Side-chain requirements for a nanobody against EP364R

A protein surface that mixes nonpolar side chains, charged groups and exposed backbone poses an awkward chemical problem. A binder gains by covering the nonpolar groups, but in doing so it strips water from their polar neighbours, which then need new partners. The ERCC4 domain-containing protein EP364R presents such a surface, formed mainly by a loop and the helices beside it.

The target sequence is: MEELISSIVILVDTREKVNSHITDYFDRKEIKYKKKALSYGDYSFMIPANEKLGILRDLYFTNSCVIERKASLEEISGNLTKERDRFEKELCLAPKTKVLLIENASYEDIAIGNYDTKYNRKSFIASIHSFWFKYNIPVMFMPNNQYSGLFIREYFEYFLKNYLR

The starting nanobody is: QVQLVESGGGLVQPGGSLRLSCAASGFFFLLYDMNWVRQPPGKGLEWVSGINNNGSSTTYADSVEGRFTIIRDNDKKMVYLQMTSLKTEDTAVYYCARYPFTEDDLAKDHEGQGTQVTVSS

In silico complex, binder last:
């Protein structure tokens, strides 16, 4: 188990931008990661081939478990308004296990309208909850984005651990 | 070393029943979807049935749906194929195969030696 878990390689989508706070965390903690074009989400993981473990070729979880990252409420509000149809299609096609990581934000910020867009706060909250159930995408708010790398690593580790139980 | 060992084949009359077993060893069983494939005499491999890693989803070829049941026991690292209402067309060598958890189409990476099923009067 521990050897399998330690072999996790985090996959960072090639289009993911402004994520040095995440990759710096991975570097400091010696967490393996590499860039890969992902069909879904911004982060996923893989397990390299390991004959000792009976793993004959690399195992990609890119269609099984993904993280969608939004750097701010302003970014996701654009997805929920101007880009809504495209965003909903992407969520509909995404894997069953997924999470929406919203950095530099809290539920309170939405509830009181503490964001720099015209998207109505009641509509914003409704969309968050509606998407949660419609597309099976829970939300994790990350008010302090220095913990995003920790969240990403722990999310994939515990997905795999619970999958193997 | 990865091993899949099939057993339970034999000669059975049309309309009969048979249960195939597959014993898995040498790998993390829960990392893989498991499938049965078969090779009828003089023909290529034909997919029969599949079961995802935790057993929550099963699929069947049209020709066997309603007659065959795939089961996995993750504690014992076993896969079964319960066959009923057997027809002469079901005569084949049956192979247990593992498919990576990743969703490449029918990209099996290991299979056993097979077990012969013969349906004949």
């Amino acid at each position: 188990m521990e050897e399998l878990i330690s072999s996790i390689v985090i996959l960072v989508d090639t289009r993911e931008k402004v994520n040095s706070h995440i990759t710096d965390y991975f570097d400091r903690k010696e967490i393996k990661y590499k860039k890969k074009a992902l069909s879904y989400g911004d982060y996923s993981f893989m397990i390299p081939a390991n004959e000792k473990l009976g793993i004959l070729r690399d195992l990609y979880f890119t269609n099984s478990c993904v993280i969608e990252r939004k750097a701010s409420l302003e970014e996701i509000s654009g997805n929920l308004t101007k880009e809504r149809d495209r965003f909903e299609k992407e969520l509909c096609l995404a894997p069953k296990t997924k999470v929406l990581l919203i950095e530099n934000a809290s539920y309170e910020d939405i509830a009181i309208g503490n964001y720099d867009t015209k998207y109505n706060r009641k509509s914003f909250i409704a969309s968050i909850h509606s998407f949660w159930f419609k597309y099976n995408i829970p939300v994790m708010f990350m008010p302090n984005n220095q913990y995003s790398g920790l969240f990403i690593r722990e999310y994939f580790e515990y997905f795999l651990k619970n999958y193997l139980r | 070393q990865v091993q899949l060992v099939e057993s339970g084949g034999g000669l059975v009359q049309p309309g009969g029943s048979l249960r195939l077993s597959c014993a898995a060893s040498g790998f993390f069983f829960l990392l893989y979807d498991m499938n049965w494939v078969r090779q009828p005499p003089g023909k290529g491999l034909e997919w029969v049935s599949g079961i995802n890693n935790n057993g929550s989803s099963t699929t069947y070829a049209d020709s066997v749906e309603g007659r065959f049941t795939i089961i996995r026991d993750n504690d014992k690292k076993m896969v079964y194929l319960q066959m009923t209402s057997l027809k002469t067309e079901d005569t084949a060598v049956y192979y247990c195969a593992r498919y990576p958890f990743t969703e490449d189409d029918l990209a099996k990476d290991h299979e056993g030696q097979g077990t012969q099923v013969t349906v004949s009067s």

All structures and changes in binding described here are computed, and none is measured. Residues are numbered sequentially along each chain, without an antibody numbering scheme. Each candidate is made from the current lead, the best design up to that point, and is compared with it.

(1) The first candidate has phenylalanine in place of Asp109, at the end of the binder's third complementarity-determining region (CDR3). The starting design cannot be placed reliably on the target, so the aspartate has no assignable partners. Predicted affinity decreases. The candidate's placement is also uncertain, which leaves the cost of exchanging a charge for an aromatic ring unexplained.

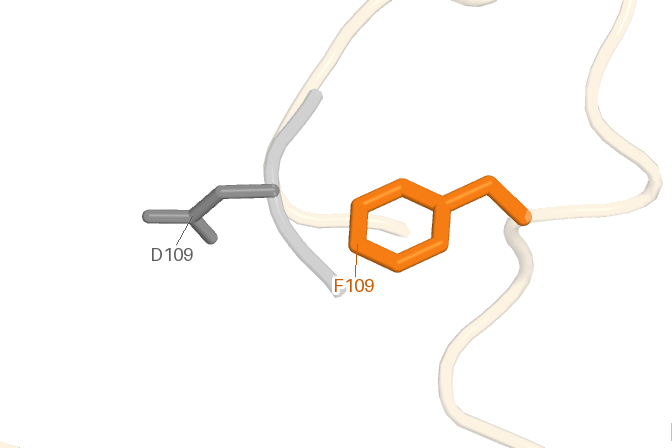
Phenylalanine (orange) in place of binder Asp109 (gray), with the old binder overlaid on the new pose and no target residue, elsewhere blue, near enough to draw. Throughout, dashed lines are the polar contacts of just the one model drawn; the discussion ignores those that don't recur across predictions.

(2) Tryptophan in place of Pro100 puts a large aromatic side chain into CDR3, where the proline's contacts are unknown. The substitution is predicted to be deleterious. No dependable complex emerges to show why, and the starting design remains the current lead.

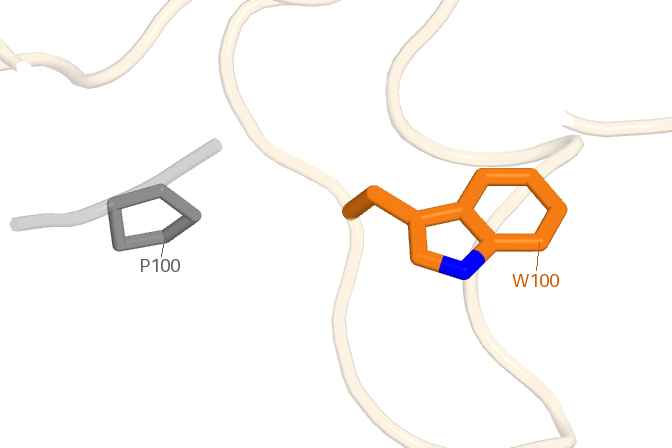
Tryptophan in place of binder Pro100, in an overlay with no target residue close enough to show.

(3) This candidate combines leucine in place of Tyr32, in CDR1, with valine in place of Asn53, in CDR2. Neither original residue has established contacts. Computed binding goes down. Both substitutions remove hydrogen-bonding groups, but the binding mode is still unresolved and neither can be blamed individually.

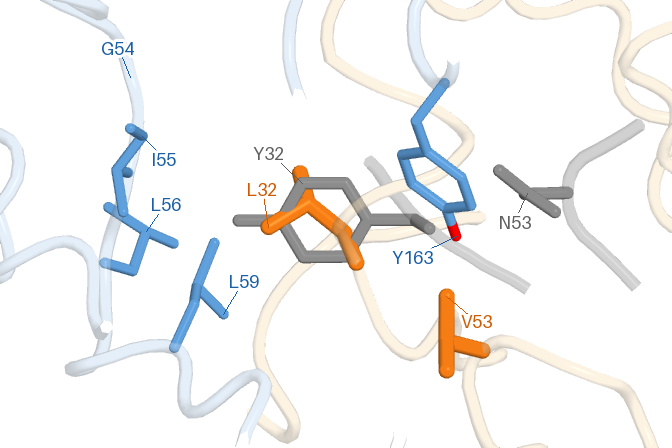
Leucine and valine in place of binder Tyr32 and Asn53, with target Gly54, Ile55, Leu56, Leu59 and Tyr163.

(4) Isoleucine in place of Phe27, in CDR1, accompanies tryptophan in place of Asp109, again at positions without defined partners. Predicted binding is weaker, and the model offers no trustworthy geometry. Both candidates with an aromatic residue at position 109 have fallen behind, although here the substitution at 27 may contribute.

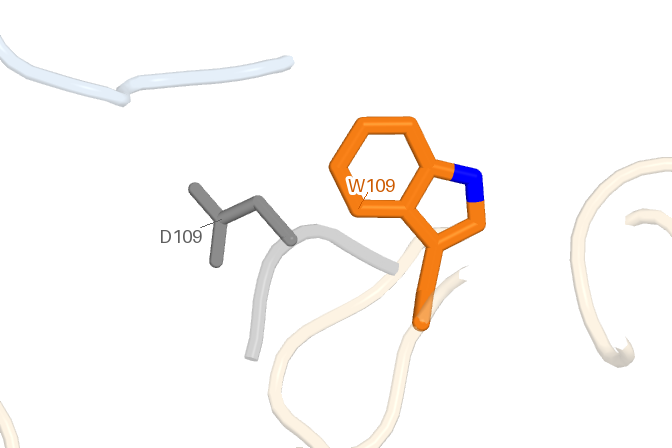
Tryptophan in place of binder Asp109, superimposed, with no target residue within drawing range.

(5) Serine in place of Phe27 and aspartate in place of Pro100 make two nonpolar positions polar, neither with known contacts. The result is a predicted loss. The complex remains too uncertain to supply a reason, and the starting design is retained.

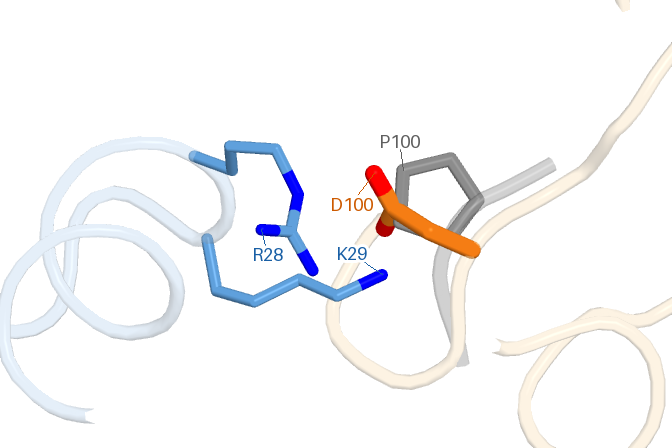
Aspartate in place of binder Pro100, in an overlay that includes target Arg28 and Lys29.

(6) Isoleucine in place of Phe28, in CDR1, and methionine in place of Phe101, in CDR3, remove two aromatic rings whose contacts are undetermined. Predicted affinity increases greatly, and this candidate becomes the current lead. The nanobody now has a well-defined position on the target. Its Ile28 rests against target Leu4 and Leu53, while Met101 meets target Phe61 and Tyr163 and forms a backbone-to-backbone hydrogen bond with target Tyr60. Aliphatic side chains may fit these nonpolar surfaces more easily than rigid rings do, but the effects of the two substitutions cannot be separated.

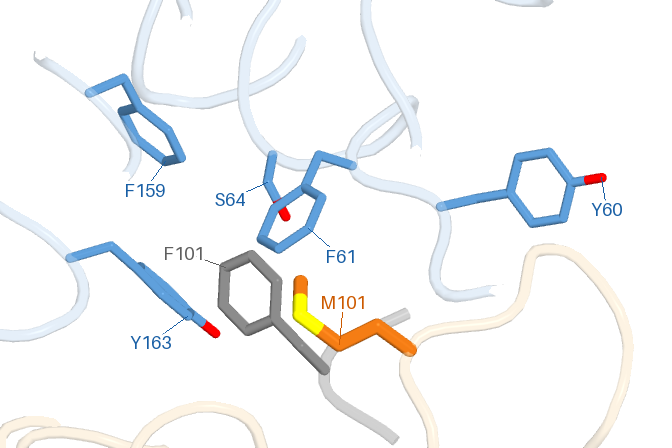
Methionine in place of binder Phe101, with target Tyr60, Phe61, Ser64, Phe159 and Tyr163.

(7) Tyrosine in place of Leu31 alters a CDR1 residue that sits among target Ile55, Leu59 and Leu164. Computed binding goes down sharply, and leucine stays. The nanobody can no longer be positioned with confidence. A plausible reading is that this aliphatic patch accommodates neither the larger ring nor its hydroxyl group well.

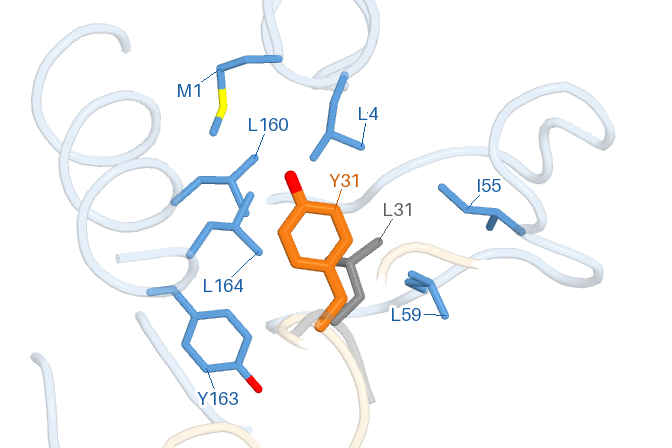
Tyrosine in place of binder Leu31, overlaid on the earlier pose among target residues including Ile55, Leu59 and Leu164.

(8) Glycine in place of Pro100 removes a ring that lies against target Arg57. A large predicted gain follows, and the substitution is carried forward. Gly100 itself only grazes target Leu59, but binder Glu103 acquires a hydrogen bond to target Tyr60. The benefit probably comes from the backbone, since glycine allows conformations that proline forbids and may let CDR3 settle better. This would fit the predicted losses with tryptophan and aspartate here, although both were made on the starting design and aspartate was not tested alone.

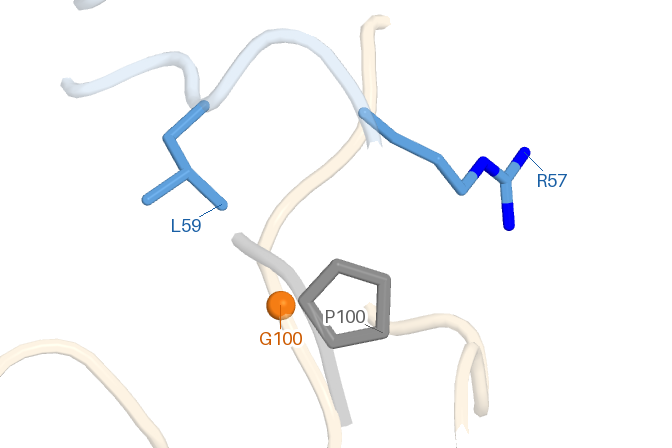
Glycine in place of binder Pro100, with target Arg57 and Leu59.

(9) Asparagine in place of Arg98 shortens and neutralizes a side chain at the base of CDR3. The arginine donates a hydrogen bond to the backbone of target Gly54 and lies along target Leu56. Predicted binding is much weaker, so Arg98 is kept. The candidate has no reliable binding mode. Asparagine can also donate hydrogen bonds, but it presumably lacks both the reach and the nonpolar stem of arginine.

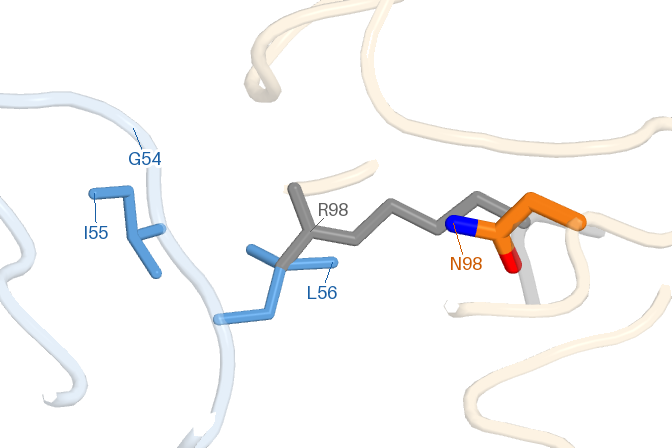
Asparagine in place of binder Arg98, with target Gly54, Ile55 and Leu56.

(10) Tyrosine in place of Ile28 is paired with isoleucine in place of Met101. In the current lead, Ile28 touches target Leu4, and Met101 contacts target Tyr60 while hydrogen-bonding to its backbone. Together the substitutions are predicted to be deleterious, and neither is adopted. Tyr28 contacts target Met1, Leu4 and Leu53 and hydrogen-bonds to the Met1 backbone. Ile101 preserves the interactions with Tyr60 and adds target Phe61, while binder Glu103 loses its hydrogen bond to Tyr60. The contacts do not readily explain the outcome, and they show that added contact need not improve predicted binding.

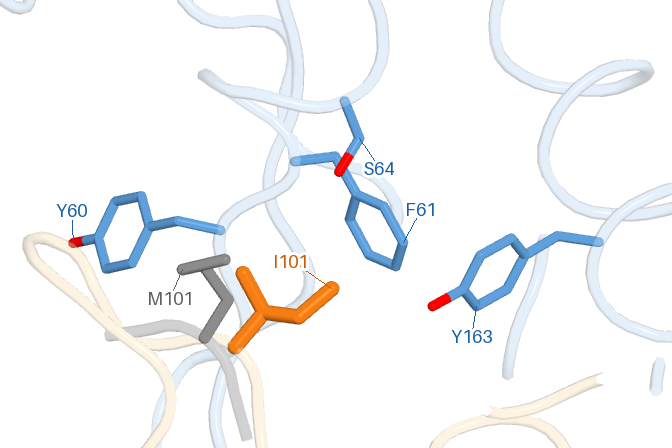
Isoleucine in place of binder Met101, with target Tyr60, Phe61, Ser64 and Tyr163.

(11) Phenylalanine in place of Leu31 introduces a purely nonpolar ring where leucine contacts target Leu4, Ile55, Leu59 and Leu164. Predicted affinity decreases steeply, leaving the current lead unchanged. Phe31 trades target Leu4 for Phe61 and makes a backbone hydrogen bond to target Tyr163, and the whole nanobody moves. Binder Val2 and Phe27 leave target Gly54, and Val2 also leaves Leu56. Target Arg57 gains a salt bridge with binder Asp109 but comes close to the like charge of binder Arg98. Taken with the tyrosine candidate, this suggests that the ring's bulk is a problem even without a hydroxyl.

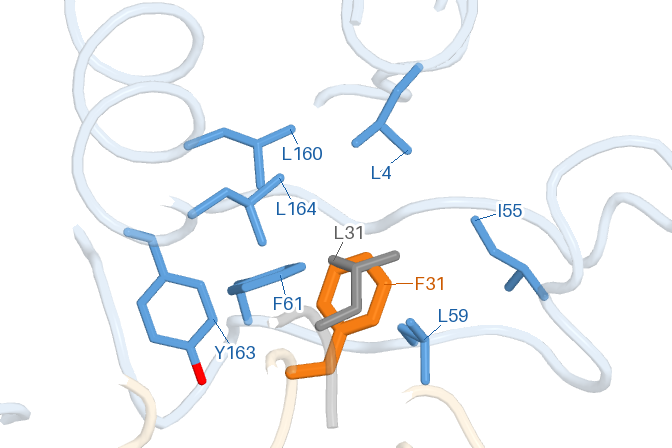
Phenylalanine in place of binder Leu31, with target residues including Leu4, Ile55, Leu59, Phe61, Tyr163 and Leu164.

(12) This candidate has asparagine in place of Gly26 and proline in place of Asn53. The glycine, in CDR1, lightly brushes target Leu53 and Gly54, whereas binder Asn53 leans on target Tyr163 and hydrogen-bonds to its backbone. The predicted loss is large, and the pair is discarded. Asn26 remains marginal to the interface, and Pro53 touches Tyr163 without the hydrogen bond. Binder Val2 and Arg98 also separate from target Leu56, as does binder Asp109 from target Arg57. The missing bond may be responsible, though either substitution could distort its loop.

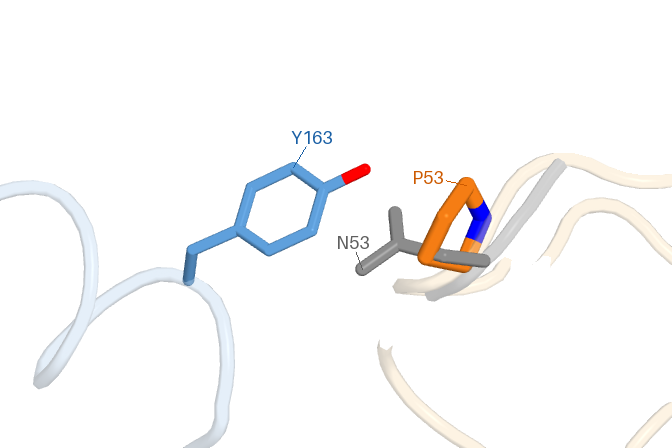
Proline in place of binder Asn53, with target Tyr163.

(13) Tryptophan in place of Leu31 and methionine in place of Asn53 change, respectively, the residue on the target's aliphatic patch and the one bonded to the backbone of target Tyr163. The combination is predicted to be strongly deleterious and is not retained. No credible placement remains. Excess bulk at 31 would agree with the other aromatic substitutions there, and the methionine side chain cannot donate a hydrogen bond, but the share of each is unknown.

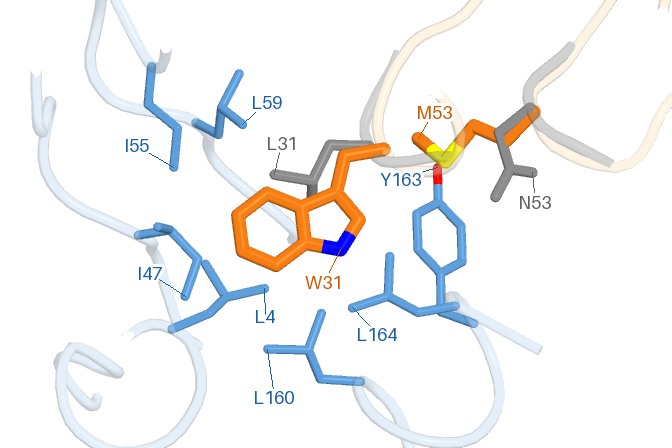
Tryptophan and methionine in place of binder Leu31 and Asn53, overlaid on the earlier pose with target residues including Ile55, Leu59, Tyr163 and Leu164.

(14) Serine in place of Glu103 removes a CDR3 carboxylate. The glutamate lies against target Lys36 and Tyr60, forming a salt bridge with the former and a hydrogen bond with the latter. Computed binding goes down, and glutamate is kept. Ser103 still touches Tyr60 but makes neither polar interaction, probably because it is short and uncharged.

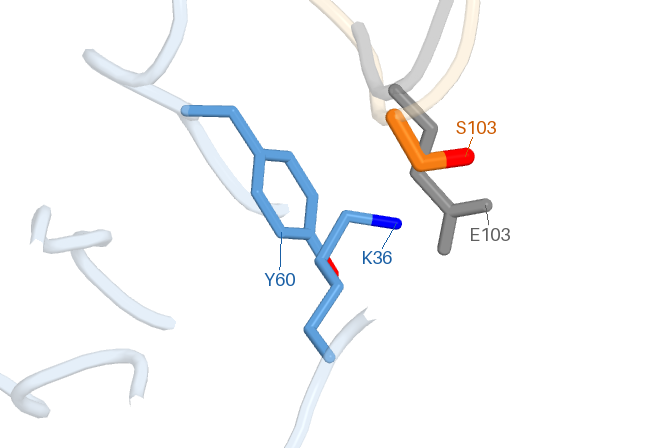
Serine in place of binder Glu103, with target Lys36 and Tyr60.

(15) Glycine in place of Asp105 removes another CDR3 carboxylate, one with no persistent target contact. Predicted binding is stronger, and the candidate becomes the current lead. Gly105 likewise has no steady partner, but binder Thr102 now meets target Arg57, while Glu103 gives up its hydrogen bond to target Tyr60. The effect appears indirect, perhaps through a change in loop shape. It also suggests that the salt bridge of Glu103, which survives, matters more than that hydrogen bond.

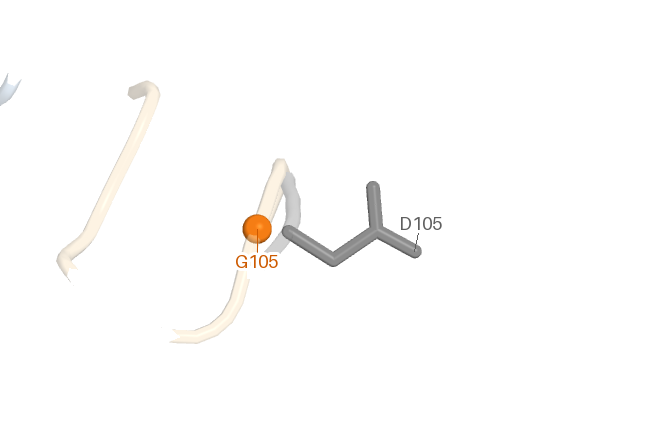
Glycine in place of binder Asp105, with no target residue near enough to draw.

The best design overall is candidate 15, which carries isoleucine in place of Phe28, glycine in place of Pro100, methionine in place of Phe101 and glycine in place of Asp105. Its predicted binding is much stronger than that of the starting nanobody, and its interface is modelled with confidence.

Its sequence is: QVQLVESGGGLVQPGGSLRLSCAASGFIFLLYDMNWVRQPPGKGLEWVSGINNNGSSTTYADSVEGRFTIIRDNDKKMVYLQMTSLKTEDTAVYYCARYGMTEDGLAKDHEGQGTQVTVSS

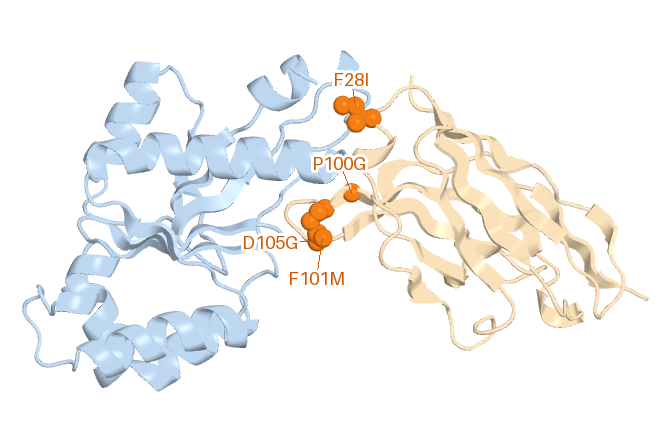
The final complex, with the target pale blue, the binder pale orange and the side chains that differ from the start shown as orange spheres.

For this target, the predictions favor nonpolar side chains of moderate size in CDR1. Binder Leu31 covers target Ile55, Leu59 and Leu164, flanked by Leu30 and Tyr32, and binder Ile28 covers target Leu4 and Leu53. Ile28 and Met101 are supported only as a pair. Around this patch, the favored design hydrogen-bonds to the target backbone: a long donor, Arg98, reaches target Gly54, a short amide, Asn53, reaches target Tyr163, and the main chain of Met101 pairs with target Tyr60. An acidic side chain at binder position 103 complements target Lys36, and glycine is preferred at 100 and 105, apparently for the freedom it gives CDR3.

The predictions most clearly disfavor aromatic residues at binder position 31 and a short, neutral replacement for Arg98. They also count against serine at 103 and, less directly, against nonpolar replacements for Asn53 and aromatic replacements for Asp109, which lies against target Arg57 in the final model.